# Mutating a helical minibinder against a DRTGG domain

The target is a DRTGG domain-containing protein from Eubacteriales.

Target sequence: MLVSEIMKTVNATLLTKDLPGQRDISHAFSADMMSDVLAYADSHMLLITGLSNPQTIRTAEMLDISCVLYVRGKKPDELSLAMAKRNGITVLCSNLSMFDACGLLYQAGIRGGIINNGE

Starting design: GIQVDVDEVVSLSKGGRKLFMKELARAVFKDARQRYLDAGFSYSEADAKASDDAETYMVRVLELVYERLDEIAAAQ

Structure prediction before any mutation:
Amino acid sequence: MLVSEIMKTVNATLLTKDLPGQRDISHAFSADMMSDVLAYADSHMLLITGLSNPQTIRTAEMLDISCVLYVRGKKPDELSLAMAKRNGITVLCSNLSMFDACGLLYQAGIRGGIINNGE
Amino acid sequence: GIQVDVDEVVSLSKGGRKLFMKELARAVFKDARQRYLDAGFSYSEADAKASDDAETYMVRVLELVYERLDEIAAAQ
């Protein structure tokens, strides 16, 4: 799915308007704990989160994630948004709950990754 | 516990840092869970406590790694 299609699907606002091109996204990971994101998300995934703390964009940067969707009307602070723009990270925000955003994106063809428990 | 040398981490390639942080997040959780199990907590209590410990730990490591990376970039 292109970023523009994701925005329509989950009623999202684009916060990084100056970034070039549209990303083509097929997979997503949703979590509200950064330790879970670090452990289980991967590059080229859409990160779906309600964590608006300053570390969210740093976590995406560490994993080479290029698109973040904030849910529940959460938004990054100005410093985090500037950091996202500088690093080429597309940032979207939606008022939907995490469950509804995930459900609508799944119906549109987005899939989760395989989770390796490492046990 | 698990110790991290931040200077070693920042010396890795971008891909190396990604893999290090992923493996660290998994290892920190597993180590904390086992310590709580050894202390006599139930599996559900140990899991919840280890999840909280891993979150606190990984937030701190991420902060330290990026503080060091930002210092290096500013010295350029």

All structures and binding outcomes here are computed, and none has been tested by experiment.

The 76-residue minibinder meets the target with helices 2 and 3. On helix 2, K14 and K18 form salt bridges with target D64 and D42, while K22 and R26 hydrogen-bond to the backbone around target A39. On helix 3, E55 hydrogen-bonds to target M34 and S35, and D70 pairs with target R58. Between these polar contacts, binder M21, A25, M58 and L62 pack against a largely nonpolar surface that includes target L38 and M62.

Each variant is compared with the reference, the best design so far.

## Y66→F

Binder Y66 packs against target R58, E61 and M62 and hydrogen-bonds to the backbone of R58 and M62. With phenylalanine, predicted affinity increases, and this variant becomes the reference. F66 keeps the packing without the hydrogen bonds, which suggests that the ring matters most and the hydroxyl does not repay the cost of leaving water.

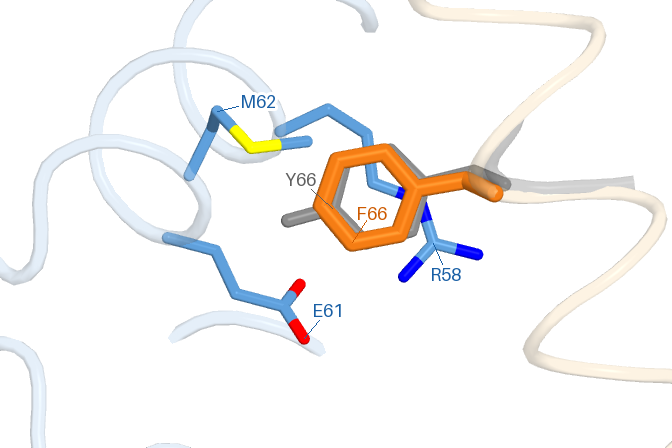
Y66→F beside target R58, E61 and M62, with the old side chain gray, the new one orange and target residues blue. In every panel, a dashed line is a polar contact in that particular model; the text follows the consensus of the predictions, so the two can differ.

## E23→R/F29→H/E63→M

None of these binder residues touches the target steadily. The variant comes out ahead in the prediction, and all three mutations are carried forward. R23 and H29 still make no steady contact, but M63 packs against target R58. Replacing a carboxylate with a flexible nonpolar chain may help there, though the contribution of each mutation is unresolved.

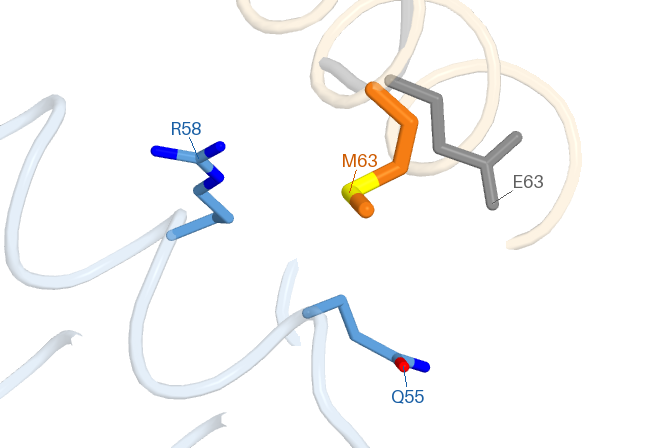
E63→M with target Q55 and R58.

## E55→D

Binder E55 packs on target M33 and M34, and hydrogen-bonds to the M34 and S35 backbone and the S35 side chain. Shortening it is predicted to be deleterious. Aspartate keeps the backbone bonds but loses the S35 side-chain bond and the M34 packing, so reach appears to matter even when charge is conserved.

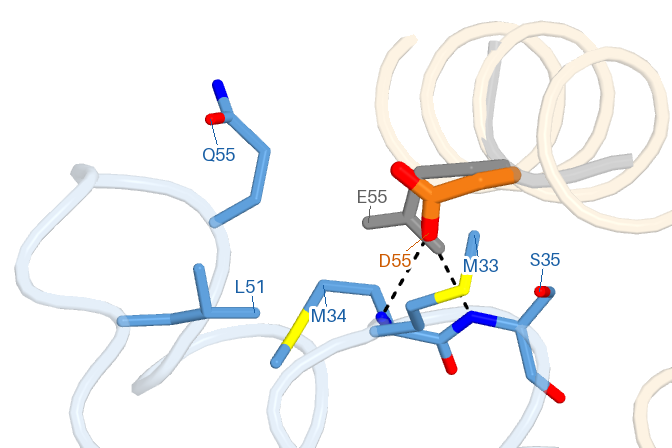
E55→D with target M33, M34 and S35.

## K18→R/K22→A/F66→W

Binder K18 pairs with target D42 and packs on L63, K22 bonds to the backbone of target A39 and A41, and F66 lies against target R58, E61 and M62. Predicted affinity decreases sharply. R18 preserves the lysine's contacts, but A22 cannot make the side-chain hydrogen bonds. W66 trades target M62 for M83 and bonds to the R58 backbone, while binder D70 loses its salt bridge. The changes at 22 and 66 are both plausible causes.

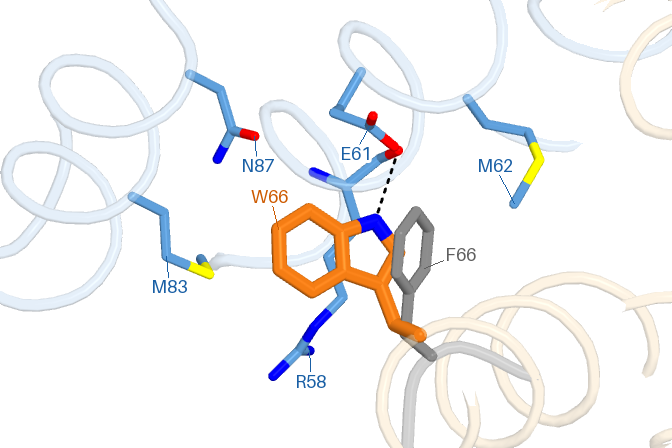
F66→W with target R58, E61, M62 and M83.

## E55→F

Here an aromatic ring replaces the glutamate that bonds to target M34 and S35. The variant is predicted to bind much worse. F55 packs on target M33, M34 and L51 but makes no hydrogen bonds. Despite the methionines nearby, this site seems to need an acceptor for its backbone NH groups and serine hydroxyl.

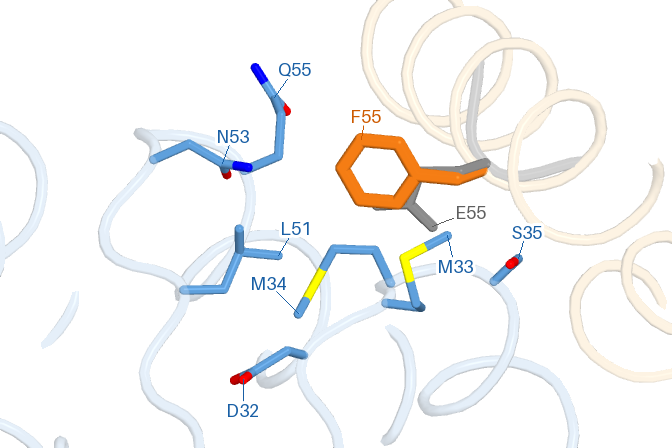
E55→F with target M33, M34, S35 and L51.

## D52→P

Binder D52, in helix 3, only grazes target M33. Proline is predicted to be neutral, and the reference is unchanged. P52 is just as peripheral, and although proline often disrupts helices, no clear penalty appears here.

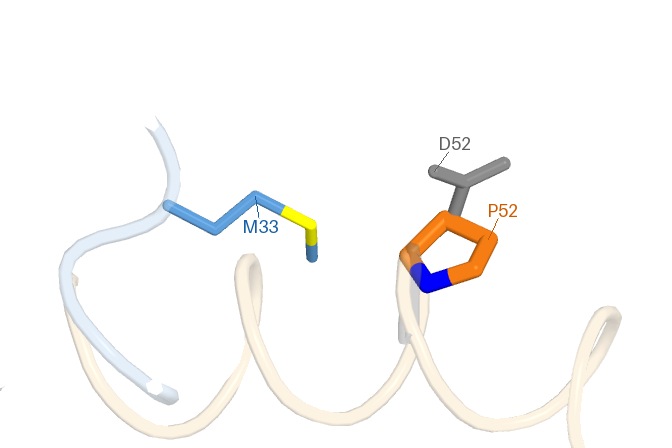
D52→P with target M33.

## D7→E

Binder D7 lies in helix 1 and has no lasting target contact. Predicted affinity is essentially unchanged, so the reference stays. E7 keeps the charge and likewise stays clear of the target.

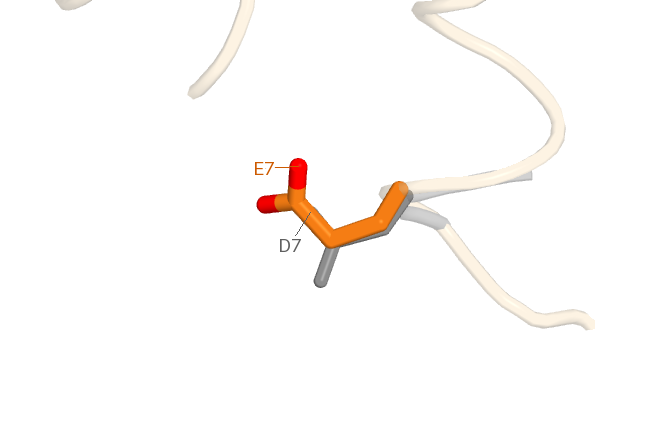
D7→E, with no target residue near enough to draw.

## A25→L

The methyl group of binder A25 rests against target L38 and A39. Leucine comes out far behind in the prediction. L25 packs on target S35 and A39 instead, binder M21 loses target L38, and binder K22 loses its contacts with target A39. The space probably suits a small residue, with extra bulk displacing its neighbors.

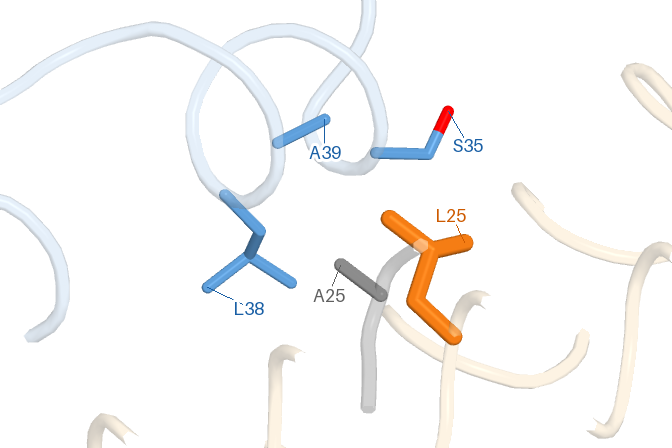
A25→L with target S35, L38 and A39.

## K18→L/K22→A/E55→A

These mutations replace binder K18, which pairs with target D42, and K22 and E55, which bond to the backbone at target A39/A41 and M34/S35, respectively. The variant is predicted to bind much worse. No reliable binding arrangement emerges, so new contacts cannot be described. Removing polar anchors from both helices at once is a likely explanation.

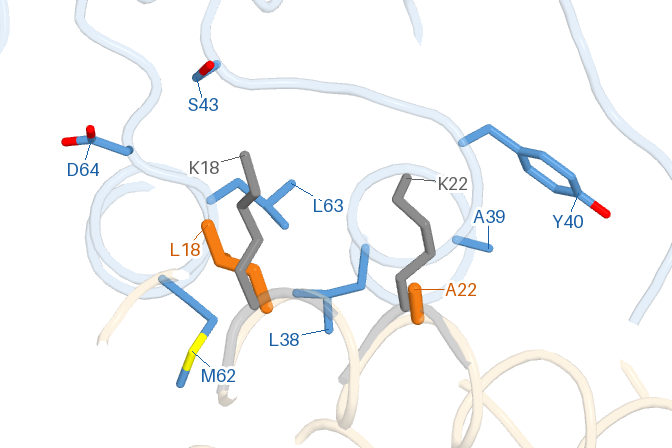
K22→A and K18→L, laid onto the reference pose, near target L38, A39, L63 and D64.

## K22→L

Binder K22 packs on target A39 and bonds to the A39 and A41 backbone. Changing it alone to leucine is predicted to be strongly deleterious. L22 packs on target L38 and A39, but the hydrogen bonds vanish, as does the salt bridge from binder K18 to target D42. Nonpolar contact apparently cannot replace an amine that donates to backbone carbonyls.

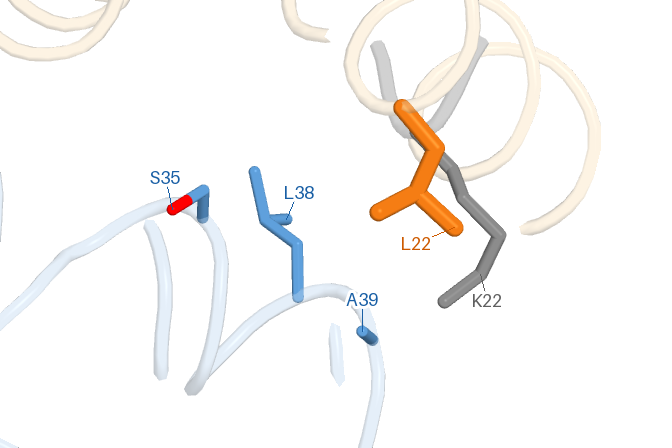
K22→L with target S35, L38 and A39, the old binder laid onto the new pose.

## K22→I

The same lysine, bonded to target A39 and A41, now becomes a β-branched residue. Predicted affinity decreases steeply. I22 packs only on target L63, and binder K18 again loses target D42. As with leucine, the missing donor is the likeliest cause, and its loss seems to unsettle nearby contacts.

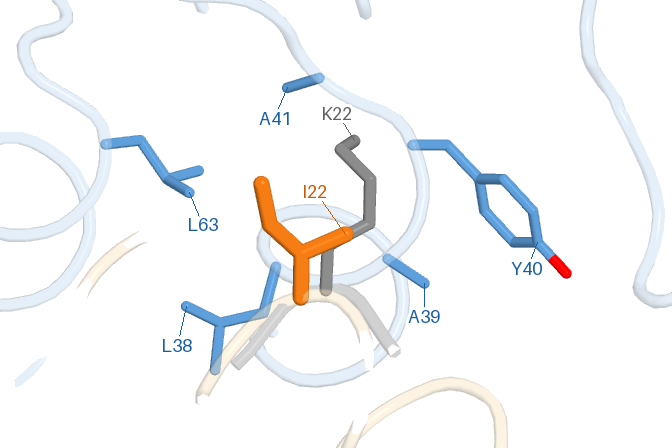
K22→I with target L38, A39, A41 and L63.

## K14→H/K18→E/F66→Y

Binder K14 and K18 pair with target D64 and D42, while F66 packs on target R58, E61 and M62. The variant comes out behind in the prediction. H14 scarcely reaches the target, and E18 puts negative charge near target D64, so both salt bridges are gone. Y66 regains a bond to the target M62 backbone. Poorer charge matching probably contributes, but the restored tyrosine was also less favored on its own.

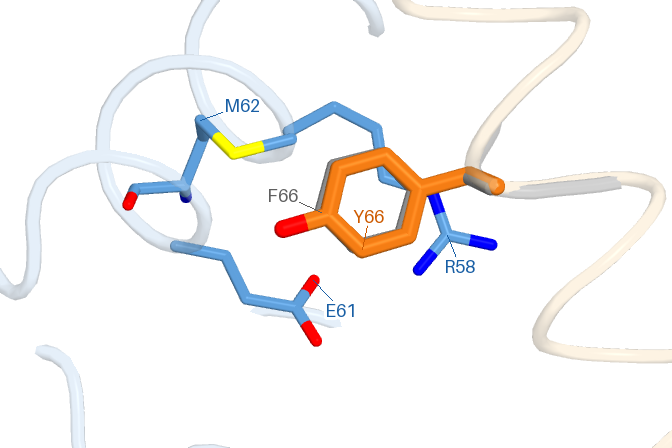
F66→Y with target R58, E61 and M62.

## R26→Q/K30→L/S51→A

Binder R26 bonds to the backbone of target A39 and N116 and packs on A39 and Y40. Binder K30 has no steady contact, and S51 brushes target M33 and S35. The combination is predicted to bind worse. Q26 retains only target A39, while L30 gains packing on target G118 and A51 on target M33. These gains may not offset the loss of arginine's reach, although no mutation is isolated.

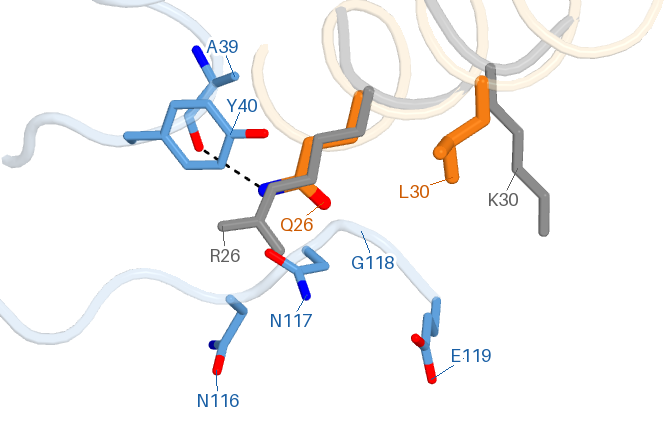
R26→Q and K30→L with target A39, Y40, N116 and G118.

## E55→Q/V65→L/F66→L

Binder E55 bonds to target M34 and S35, V65 lightly contacts target M62, and F66 covers target R58, E61 and M62. Together the mutations are predicted to be highly deleterious. Q55 keeps the glutamate's contacts and L65 packs on target M62, but L66 retains only target R58, and binder L62 loses target R58 and T59. Losing the ring, the charge at 55, or both could account for the drop.

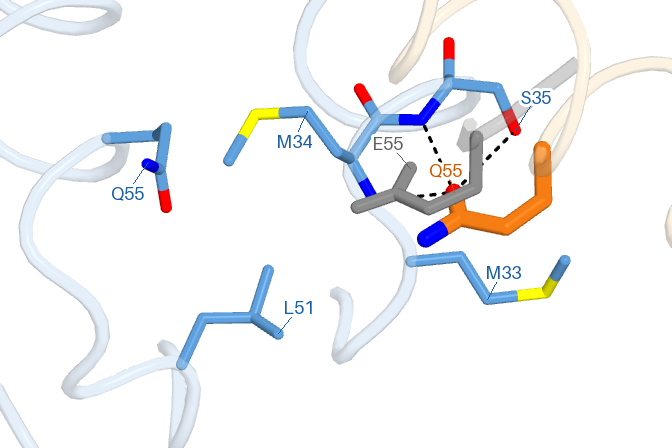
E55→Q with target M33, M34 and S35.

## M21→L/E55→Y/M58→I

Binder M21 packs on target L38 and M62, E55 bonds to target M34 and S35, and M58 packs on target S35 and L38. This variant falls far behind in the prediction. L21 keeps its partners, I58 loses target L38, and Y55 packs without hydrogen bonding. The resemblance to E55→F points to position 55, though the other mutations may contribute.

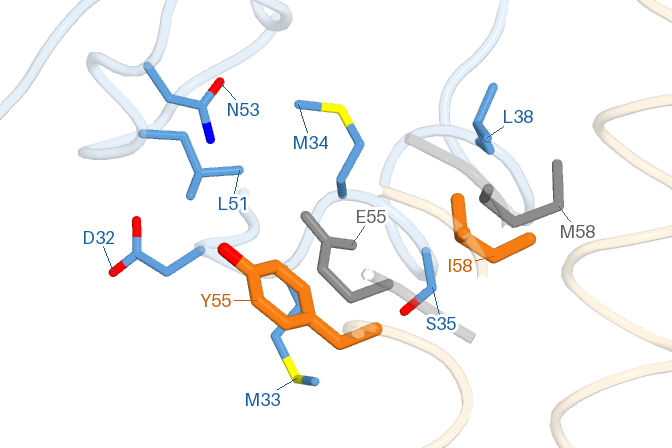
E55→Y and M58→I with target M33, M34, S35 and L38.

## R17→H/A54→R/F66→W

Binder R17 and A54 lie just within reach of target M62 and S35, respectively, and F66 packs on target R58, E61 and M62. Predicted affinity decreases greatly. H17 packs on target M62, R54 bonds to target S35 and pairs with D36, and W66 adds a bond to the target R58 backbone. However, binder K22 loses its backbone bonds and A25 loses target L38. The added bulk may shift helix 2 out of position, outweighing the new contacts.

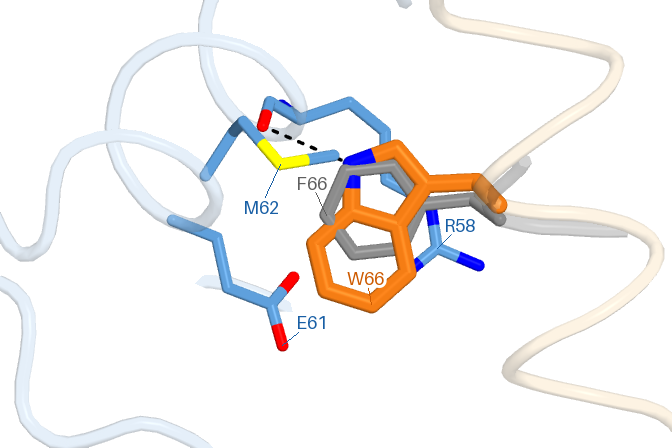
F66→W with target R58, E61 and M62.

## What the predictions favor

The best design carries E23→R/F29→H/E63→M/Y66→F. It is predicted to bind better than the starting design, and its interface is modelled with confidence.

Final design: GIQVDVDEVVSLSKGGRKLFMKRLARAVHKDARQRYLDAGFSYSEADAKASDDAETYMVRVLMLVFERLDEIAAAQ

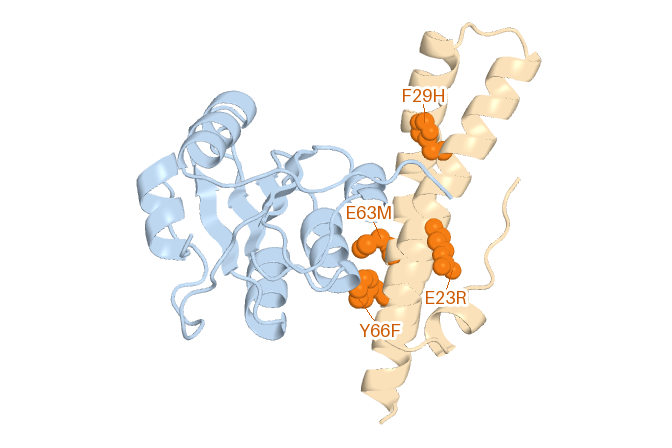
The final complex, with the target pale blue, the binder pale orange and the mutated side chains as orange spheres.

The predictions favor a close-fitting nonpolar center held by polar anchors. The clearest evidence, from single mutations, supports lysine at binder position 22 for the backbone of target A39 and A41, glutamate at 55 for target M34 and S35, and a small alanine at 25 against target L38 and A39. At 66, phenylalanine is preferred to tyrosine over target R58, E61 and M62.

Less direct evidence supports positive residues at binder positions 14 and 18 facing target D64 and D42, and a long hydrogen-bond donor at 26. Binder M21, M58, V59, L62 and M63 supply further packing, and D70 pairs with target R58. Positions 7 and 52 tolerate the changes tried.

The predictions disfavor nonpolar replacements at binder positions 22 and 55, a shorter acid at 55, and extra bulk at 25. Tryptophan or leucine at 66 and an acid at 18 also warrant caution, though they appear only in combinations. Against this target, new contacts tend not to make up for disturbing the existing backbone hydrogen bonds.